Client: The target is the microcin J25-processing protein McjB C-terminal domain-containing protein from BD1-7 clade bacterium.
Target sequence: MKKLRLTLRLLKDHNRFLLLEAIIWLGYARFLVRFAAYPKQTALLGTQQLKGDLPKQHCSADAKRISMAVQRTAKHLPWECKCLVQAMAAQSMLRKRNSAGTVYIGVSKTEGEYKAHAWLQLGDQFITGGNGFTHYQVIDRYTI
Starting binder, the first incumbent: MKELREFLLELFKKIKKEAKKNGMSDFQIMKLFTRVFFQIQELFGDFLQKELSEVMDEVLKEM

Co-folded model of the target and the binder:
Amino acid sequence: MKKLRLTLRLLKDHNRFLLLEAIIWLGYARFLVRFAAYPKQTALLGTQQLKGDLPKQHCSADAKRISMAVQRTAKHLPWECKCLVQAMAAQSMLRKRNSAGTVYIGVSKTEGEYKAHAWLQLGDQFITGGNGFTHYQVIDRYTI
Amino acid sequence: MKELREFLLELFKKIKKEAKKNGMSDFQIMKLFTRVFFQIQELFGDFLQKELSEVMDEVLKEM
Repeated sequence: MKKLRLTLRLLKDHNRFLLLEAIIWLGYARFLVRFAAYPKQTALLGTQQLKGDLPKQHCSADAKRISMAVQRTAKHLPWECKCLVQAMAAQSMLRKRNSAGTVYIGVSKTEGEYKAHAWLQLGDQFITGGNGFTHYQVIDRYTI
Repeated sequence: MKELREFLLELFKKIKKEAKKNGMSDFQIMKLFTRVFFQIQELFGDFLQKELSEVMDEVLKEM
């Protein structure tokens, strides 16, 4: 019981750290989108690589926690944190841990609507922007 | 909203015309407009999303 309680406390402290980190990265990414030139914004995403082989990527426990931290924090911040900002923040957090996913940019032109979406995958796992992506045509991708 | 929609439409038509004049392919123009779409969406959220989506569809329809 005491060992379980201590283990739960340590996990809670790690998750709070990830939430604080997510706030910082979401804020920085939002700042870049508002004030910085596009090359500086895309530096957080990685190197543009529409074609070619992707490096082998594996999901980890930290990747899942980062995914949850970014997506939960984005819902509660006072500034807009849509799909691009979330992908920028999550990729930056992965990069700091010597990991990296692939950010995809996709478009859909259906029934008088142009839609664009950005999402981050680590291997087969969606880290941000996972719901509803199946109707998008990939026009760009960024990897590290 | 009508005035904003017309402003966006005229703006994107001018950007498309200038991009084609500078030799950009249809794919390159699509990528450029997608970048602009994301910036507007991140700055203004859902406020302009419908108008932006409709304007972008109209300007890019021929591509």
Structures and binding effects here are all computed, none measured, and whether any design really binds is unknown. First mutant: p.Lys31Phe/p.Phe38Tyr, both in the binder's helix 2. Does this favour or disfavour binding to the target?

Consultant: It is predicted to disfavour binding, by a large margin, so the incumbent stays. Before the change, Lys31 forms a salt bridge with target Asp140, and Phe38 lies against target Leu84, Ile105, Ala116 and His117. The mutant's model is too uncertain to show new contacts. One plausible reason is that Phe31 cannot answer Asp140's negative charge, but the pair is not separated here.

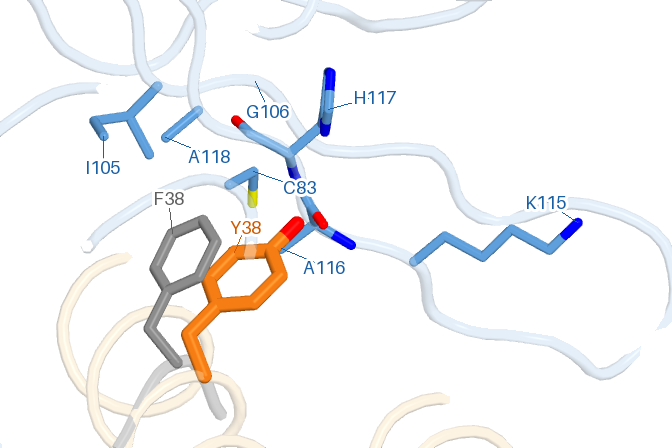
Close-up of p.Phe38Tyr laid onto the earlier pose, with the old side chain grey, the new one orange and target residues, including Ile105, Ala116 and His117, blue. Only one of the repeated predictions is pictured each time, with dashes for its possible hydrogen bonds; only those that persist from model to model count as bonds in the text.

Client: Next, p.Phe27Gln/p.Lys31His, again in helix 2. Does it strengthen how the binder holds onto the target?

Consultant: No, binding is predicted to get weaker, and the incumbent is kept. Phe27 starts out against target Leu50 and Ile139, while Lys31 pairs with Asp140. No reliable pose emerges for the replacements. Polar Gln27 probably suits the greasy Leu50 and Ile139 less well, though His31 may share the blame.

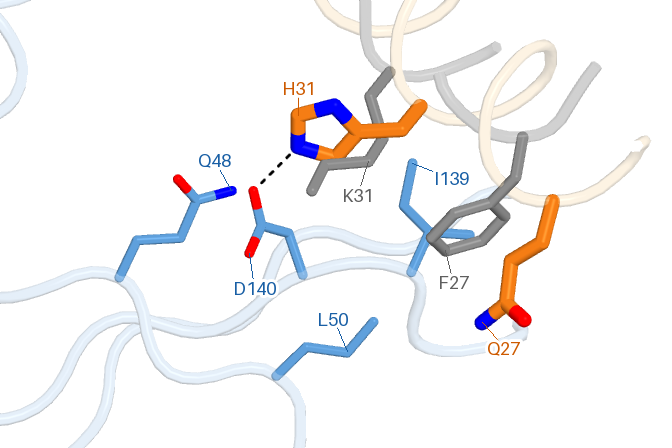
Close-up of p.Phe27Gln/p.Lys31His near target residues Leu50, Ile139 and Asp140.

Client: Now a single substitution in the middle of helix 2, p.Arg35Tyr. How does the mutant compare with the incumbent in its binding to the target?

Consultant: It is predicted to bind better, and becomes the incumbent. Arg35 touches only target Tyr38. Tyr35 keeps that contact, adds Thr42, Ile105 and Tyr142, and hydrogen-bonds to Asp140 and Tyr142. An aromatic ring with a hydroxyl probably suits this mixed patch, where it can both pack and hydrogen-bond.

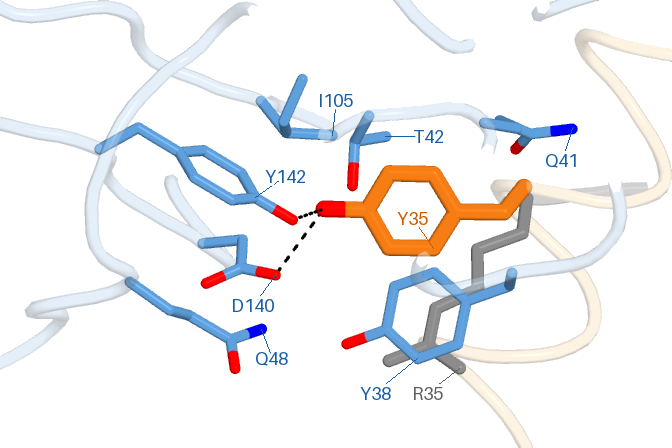
Close-up of p.Arg35Tyr with target residues Tyr38, Thr42, Ile105, Asp140 and Tyr142.

Client: On that background, p.Lys31Phe/p.Ser53Tyr, the second one in helix 3. Does it favour or disfavour binding?

Consultant: The prediction is that it strongly disfavours binding, so the Tyr35 design remains the incumbent. Lys31 gives up its salt bridge with Asp140. Ser53 had been hydrogen-bonded to the backbone of target Tyr114 through both its side chain and its own backbone. The mutant's interface is not confidently modelled. Bulky Tyr53 may fit poorly where a small serine sat, but the two effects cannot be told apart.

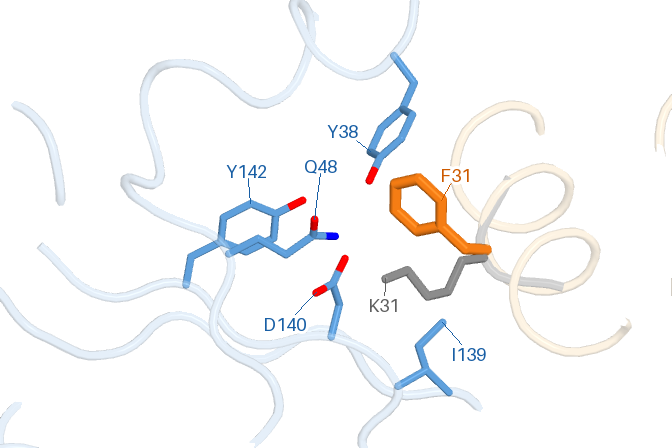
Close-up of p.Lys31Phe laid onto the earlier pose, with target residues Tyr38, Ile139, Asp140 and Tyr142.

Client: Then p.Phe27His/p.Leu43Ile, near opposite ends of helix 2. Does this strengthen the binder's hold?

Consultant: Yes, stronger binding is predicted, and this mutant is the new incumbent. His27 still packs against target Ile139 and now hydrogen-bonds to its backbone, while Phe27's contact with Leu50 goes. Ile43 lies against target Arg34, as Leu43 did. The extra hydrogen bond may help, but the two substitutions arrive together and neither can claim the gain.

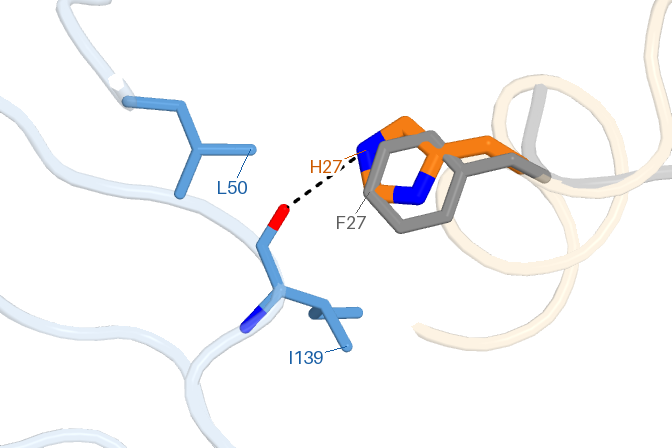
Close-up of p.Phe27His with target residues Leu50 and Ile139.

Client: p.Lys31Ala alone comes next. How does it compare with the incumbent?

Consultant: It is predicted to bind far worse, and is not carried forward. Lys31 packs on target Asp140 and forms a salt bridge with it; Ala31 makes only marginal contact with Ile139 and Asp140. Elsewhere, Ile43 loses Arg34 and Ser53 loses its backbone-to-backbone hydrogen bond with Tyr114. In this background, the missing positive charge is the likeliest cause.

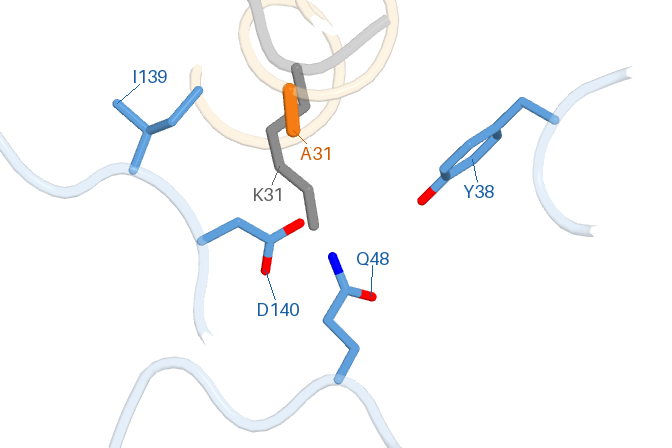
Close-up of p.Lys31Ala with target residues Tyr38, Ile139 and Asp140.

Client: Now a triple, p.Phe37Leu/p.Ile43Val/p.Leu60Tyr, with two changes in helix 2 and one in helix 3. Does it favour or disfavour binding?

Consultant: It is predicted to disfavour binding heavily, leaving the incumbent in place. Phe37 lies on target Tyr114 and Ala116, Ile43 on Arg34, and Leu60 on Tyr114. No trustworthy arrangement is modelled for the new side chains. Leu37 gives up an aromatic ring beside Tyr114, a possible loss, but nothing isolates it from the other two changes.

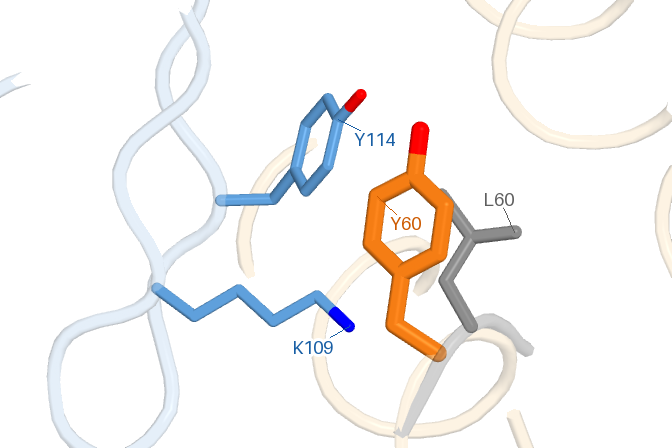
Close-up of p.Leu60Tyr laid onto the earlier pose, with target residues Lys109 and Tyr114.

Client: Back to helix 2 with p.Lys31Met/p.Gln39Phe. Does the binder hold on more strongly?

Consultant: No, binding is predicted to get much weaker, and the incumbent holds. Met31 still packs on target Ile139 and Asp140, but without the salt bridge. Gln39's side chain had hydrogen-bonded to the backbone of Val33, Arg34 and Ala36; Phe39 merely rests on Arg34. Uncharged, greasy replacements probably cannot repay those polar contacts, whichever loss matters more.

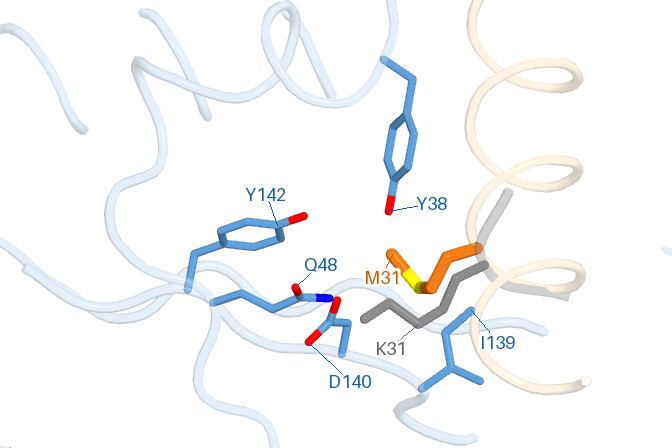
Close-up of p.Lys31Met with target residues Ile139, Asp140 and Tyr142.

Client: p.Lys31Asn/p.Glu54Leu keeps position 31 polar and also alters helix 3. How does this mutant compare with the incumbent?

Consultant: The prediction is far worse binding, so the incumbent is unchanged. The salt bridge between Lys31 and target Asp140 is the main contact at stake, since Glu54 only grazes Gly112. The mutant's contacts cannot be read with confidence. Asparagine is polar but carries no charge to set against Asp140, which may be the problem; a contribution from Leu54 is not excluded.

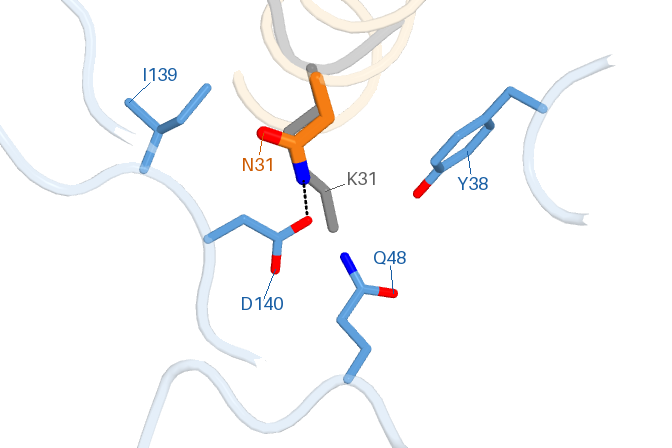
Close-up of p.Lys31Asn with target residues Tyr38, Ile139 and Asp140.

Client: What about the neighbours p.Met30Pro/p.Lys31Ala? Do they favour or disfavour binding?

Consultant: They are predicted to disfavour it by a wide margin, and the incumbent stays. Met30 packs on target Ile139, and Lys31 pairs with Asp140. The mutant has no dependable modelled pose. Proline tends to disrupt a helix, so Pro30 may add to the harm already predicted for Ala31 alone.

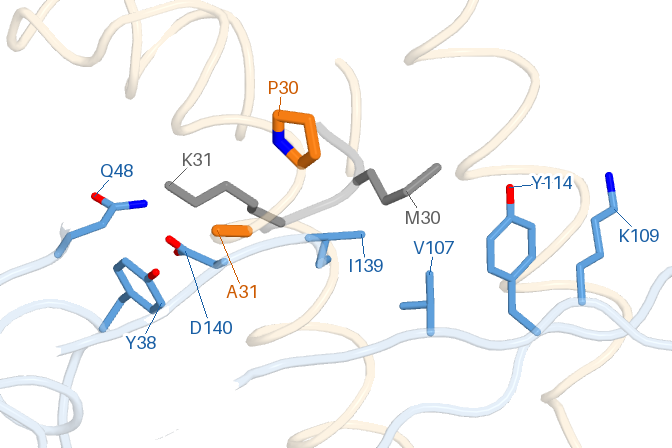
Close-up of p.Met30Pro/p.Lys31Ala with target residues Val107, Tyr114, Ile139 and Asp140.

Client: Towards the end of helix 2 and into helix 3, p.Glu42Asn/p.Ser53Ile. Does this strengthen the binder's hold on the target?

Consultant: No, much weaker binding is predicted, with no change of incumbent. Glu42 forms a salt bridge with target Arg30 and packs on Val33 and Arg34; Ser53 hydrogen-bonds to the backbone of Tyr114. Neither new side chain is placed reliably. Asn42 lacks the negative charge and Ile53 the hydroxyl, so either loss could explain the drop.

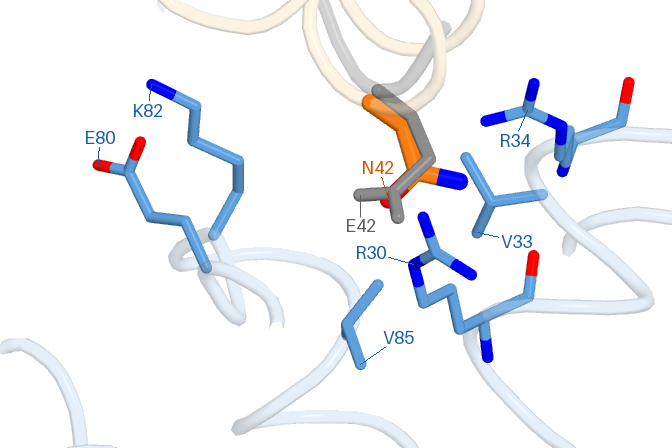
Close-up of p.Glu42Asn laid onto the earlier pose, with target residues Arg30, Val33, Arg34 and Lys82.

Client: Another triple: p.Phe38Leu/p.Gln39Asn in helix 2 with p.Phe47Lys in helix 3. How does it compare with the incumbent?

Consultant: It is predicted to bind worse, so it is set aside. Leu38 keeps all of Phe38's contacts: target Leu84, Ile105, Ala116 and His117. Asn39 swaps Gln39's hydrogen bonds to the target backbone for one to target Gln41. Residue 47 has no steady target contact either way. His27 and Met30 also lose Ile139, which may account for the drop, though the contacts do not say which substitution is responsible.

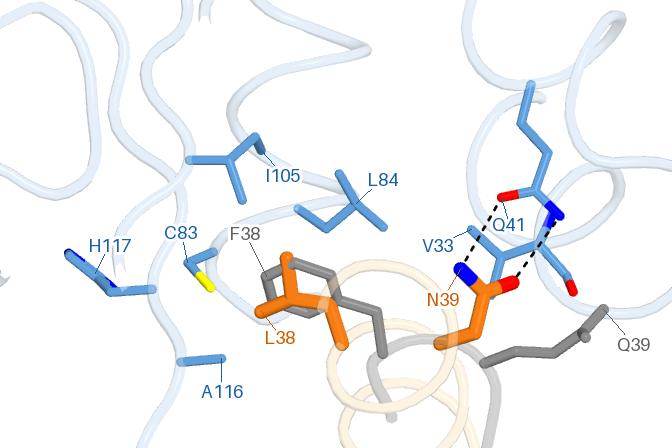
Close-up of p.Phe38Leu/p.Gln39Asn with target residues Val33, Gln41, Leu84, Ile105 and His117.

Client: p.Met30Lys/p.Glu42Asn, both in helix 2. Does it favour or disfavour binding?

Consultant: It is predicted to disfavour binding by a large margin, and the incumbent remains. Met30 sits against target Ile139, and Glu42 pairs with Arg30. The model gives no firm view of the replacements. A charged Lys30 is a doubtful partner for greasy Ile139, and Asn42 again lacks the charge, but their shares cannot be separated.

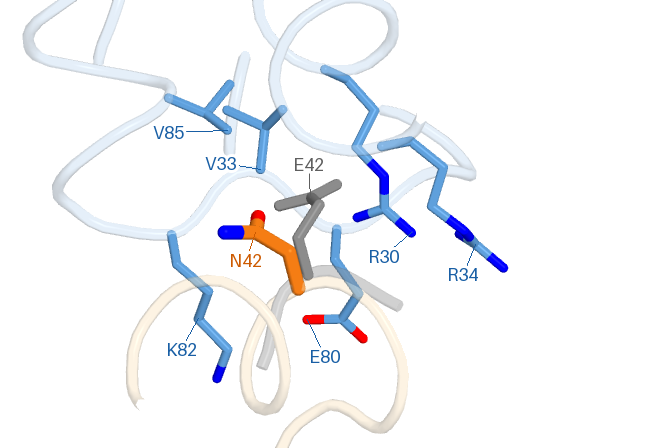
Close-up of p.Glu42Asn with target residues Arg30, Val33, Arg34 and Lys82.

Client: Now p.Lys31Arg/p.Thr34Ser/p.Phe38Ala, all in helix 2. Does the binder hold on more strongly?

Consultant: No, binding is predicted to be far weaker, so the incumbent is retained. The binder itself moves to a different pose. Arg31 just brushes target Phe31 and Phe35 rather than pairing with Asp140, and Ser34 and Ala38 have no lasting target contact. Ala38 is probably too small to replace Phe38's greasy surface, but the triple does not isolate it, nor does it test Arg31 in the original pose.

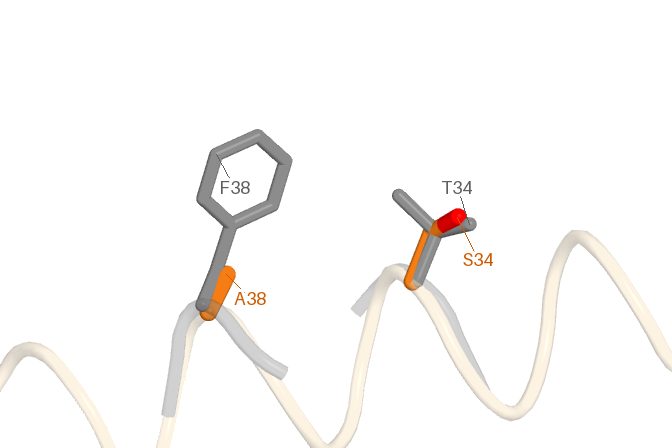
Close-up of p.Thr34Ser/p.Phe38Ala with the old binder laid onto the new pose, where no target residue is close enough to be drawn.

Client: Next, p.Lys14Arg in helix 1 with p.Lys31Ala/p.Phe38Leu in helix 2. How does the mutant compare with the incumbent?

Consultant: Better binding is predicted, and this becomes the incumbent. Residue 14 has no steady target contact before or after. Ala31 packs on target Asp140 without the salt bridge, and Leu38 again keeps Phe38's contacts. His27 regains Leu50, Leu32 reaches Tyr38 and Thr34 reaches Ile105, while Tyr35 loses its hydrogen bonds to Asp140 and Tyr142. Since Ala31 alone fares far worse, its effect seems to depend on its companions; the contacts do not explain how.

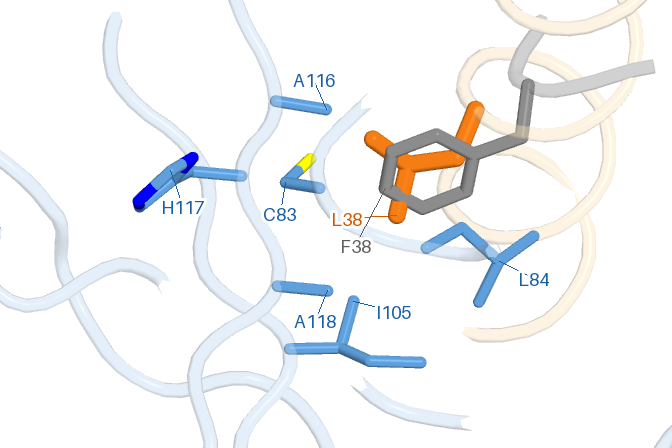
Close-up of p.Phe38Leu with target residues Leu84, Ile105, Ala116 and His117.

Client: At the end of helix 2 and in the loop after it, p.Glu42Trp/p.Gly45Gln. Does this favour or disfavour binding?

Consultant: It is predicted to disfavour binding strongly, and the incumbent stands. Glu42 now packs on target Val33, Lys82, Leu84 and Val85, and its side chain hydrogen-bonds to the backbone from Lys82 to Val85. Gly45 barely meets Glu80 and Lys82. The mutant's own contacts are unresolved. Trp42 is large and cannot replace the carboxylate's hydrogen bonding, a likely cost, with Gln45's part unknown.

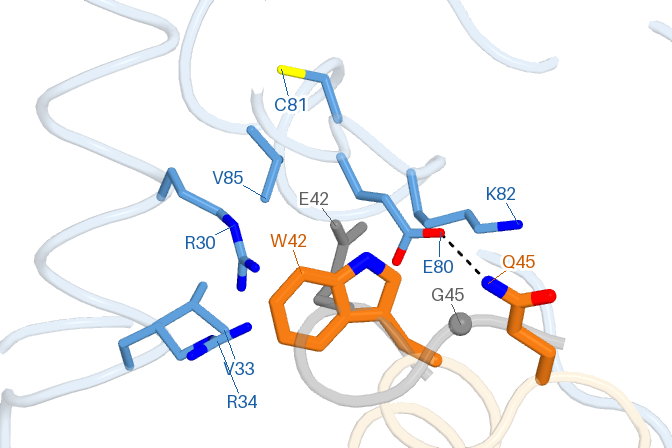
Close-up of p.Glu42Trp/p.Gly45Gln with target residues Val33, Glu80, Lys82 and Val85.

Client: p.Tyr35Trp/p.Asp57Tyr puts a larger aromatic in helix 2 and a new one in helix 3. Does it strengthen binding?

Consultant: No, weaker binding is predicted, and the incumbent is kept. Trp35 packs on target Tyr38, Thr42, Leu45, Leu84 and Tyr142 but loses Tyr35's hydrogen bond to target Gln41. Tyr57 lies across Lys109, Gly112, Glu113 and Tyr114, yet gives up Asp57's salt bridge with Lys109. More packing probably does not make up for the lost polar pairings, though neither substitution is tested alone.

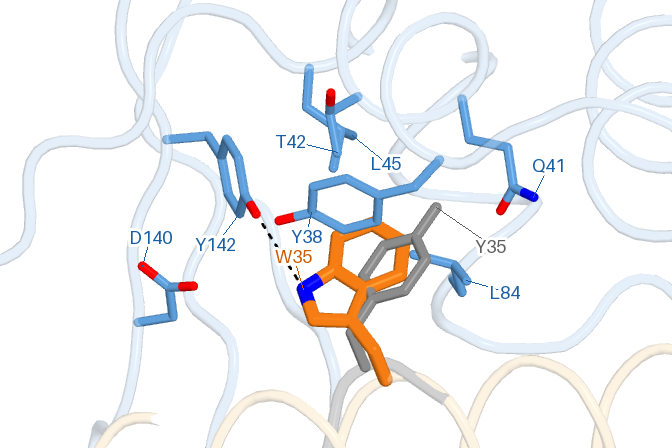
Close-up of p.Tyr35Trp with target residues Tyr38, Gln41, Thr42, Leu84 and Tyr142.

Client: A single, conservative substitution in helix 2: p.Met30Leu. How does it compare with the incumbent?

Consultant: It is predicted to bind comparably, so the incumbent does not change. Both Met30 and Leu30 pack on target Ile139. They are similar in size and greasiness, which probably explains why so little shifts.

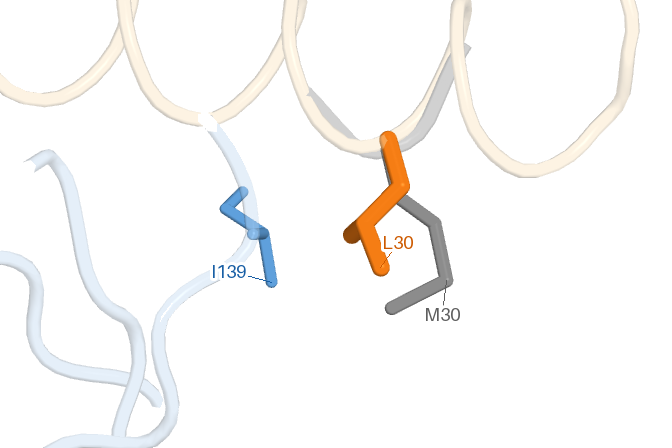
Close-up of p.Met30Leu with target residue Ile139.

Client: And p.Gln39Val/p.Gln41Leu, also in helix 2? Does it favour or disfavour binding?

Consultant: It is predicted to favour binding, and the mutant becomes the incumbent. Val39 keeps the packing on target Val33 but drops Gln39's hydrogen bond to that residue's backbone. Leu41 packs on Lys82, which Gln41 hardly touches. Met30 also gains Val107 and Tyr114, and Thr34 gains Ala116. Greasier side chains may suit this edge better, but the credit belongs to the pair.

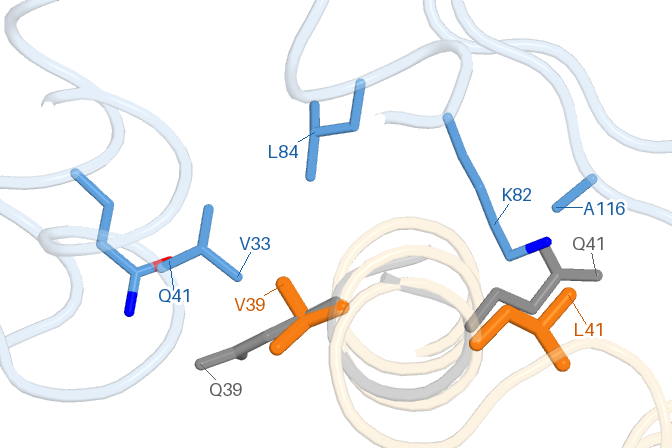
Close-up of p.Gln39Val/p.Gln41Leu with target residues Val33, Gln41, Lys82 and Ala116.

Client: Which design ends up best, and what does this target want from a binder?

Consultant: The last mutant is the overall best, predicted to bind far better than the starting design.
Final binder sequence: MKELREFLLELFKRIKKEAKKNGMSDHQIMALFTYVFLVILEIFGDFLQKELSEVMDEVLKEM

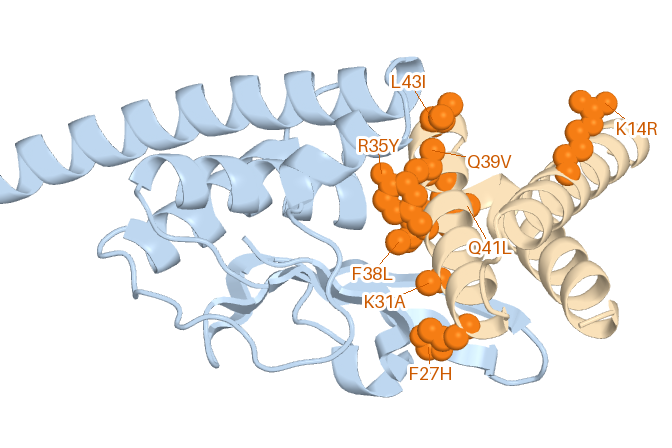
The whole final complex, with the target pale blue, the binder pale orange and the side chains that differ from the start shown as orange spheres.

Consultant: Helix 2 carries most of the modelled interface, with helix 3 bracing it against target Tyr114. At the centre, the predictions favour tyrosine at 35, the clearest single gain, and a sizeable greasy side chain at 38, where leucine keeps phenylalanine's contacts. Position 30 also wants to be greasy: methionine and leucine are equivalent, while lysine and proline appear only in losing combinations. Histidine at 27 and the valine and leucine at 39 and 41 are favoured too, but only as tested with their partners.

Polar anchors deserve care. The predictions favour keeping Glu42, which meets target Lys82 and the nearby backbone, and Ser53, which hydrogen-bonds to Tyr114's backbone; every replacement tried at either loses heavily, always in company. Asp57, facing target Lys109, is worth keeping on thinner evidence.

Position 31 depends on context. Lysine pairs with target Asp140, and removing it alone is predicted to be very costly, yet alanine is accepted alongside Arg14 and Leu38. So avoid stripping a charge without testing its background, shrinking the greasy centre, or trading polar anchors for bulk.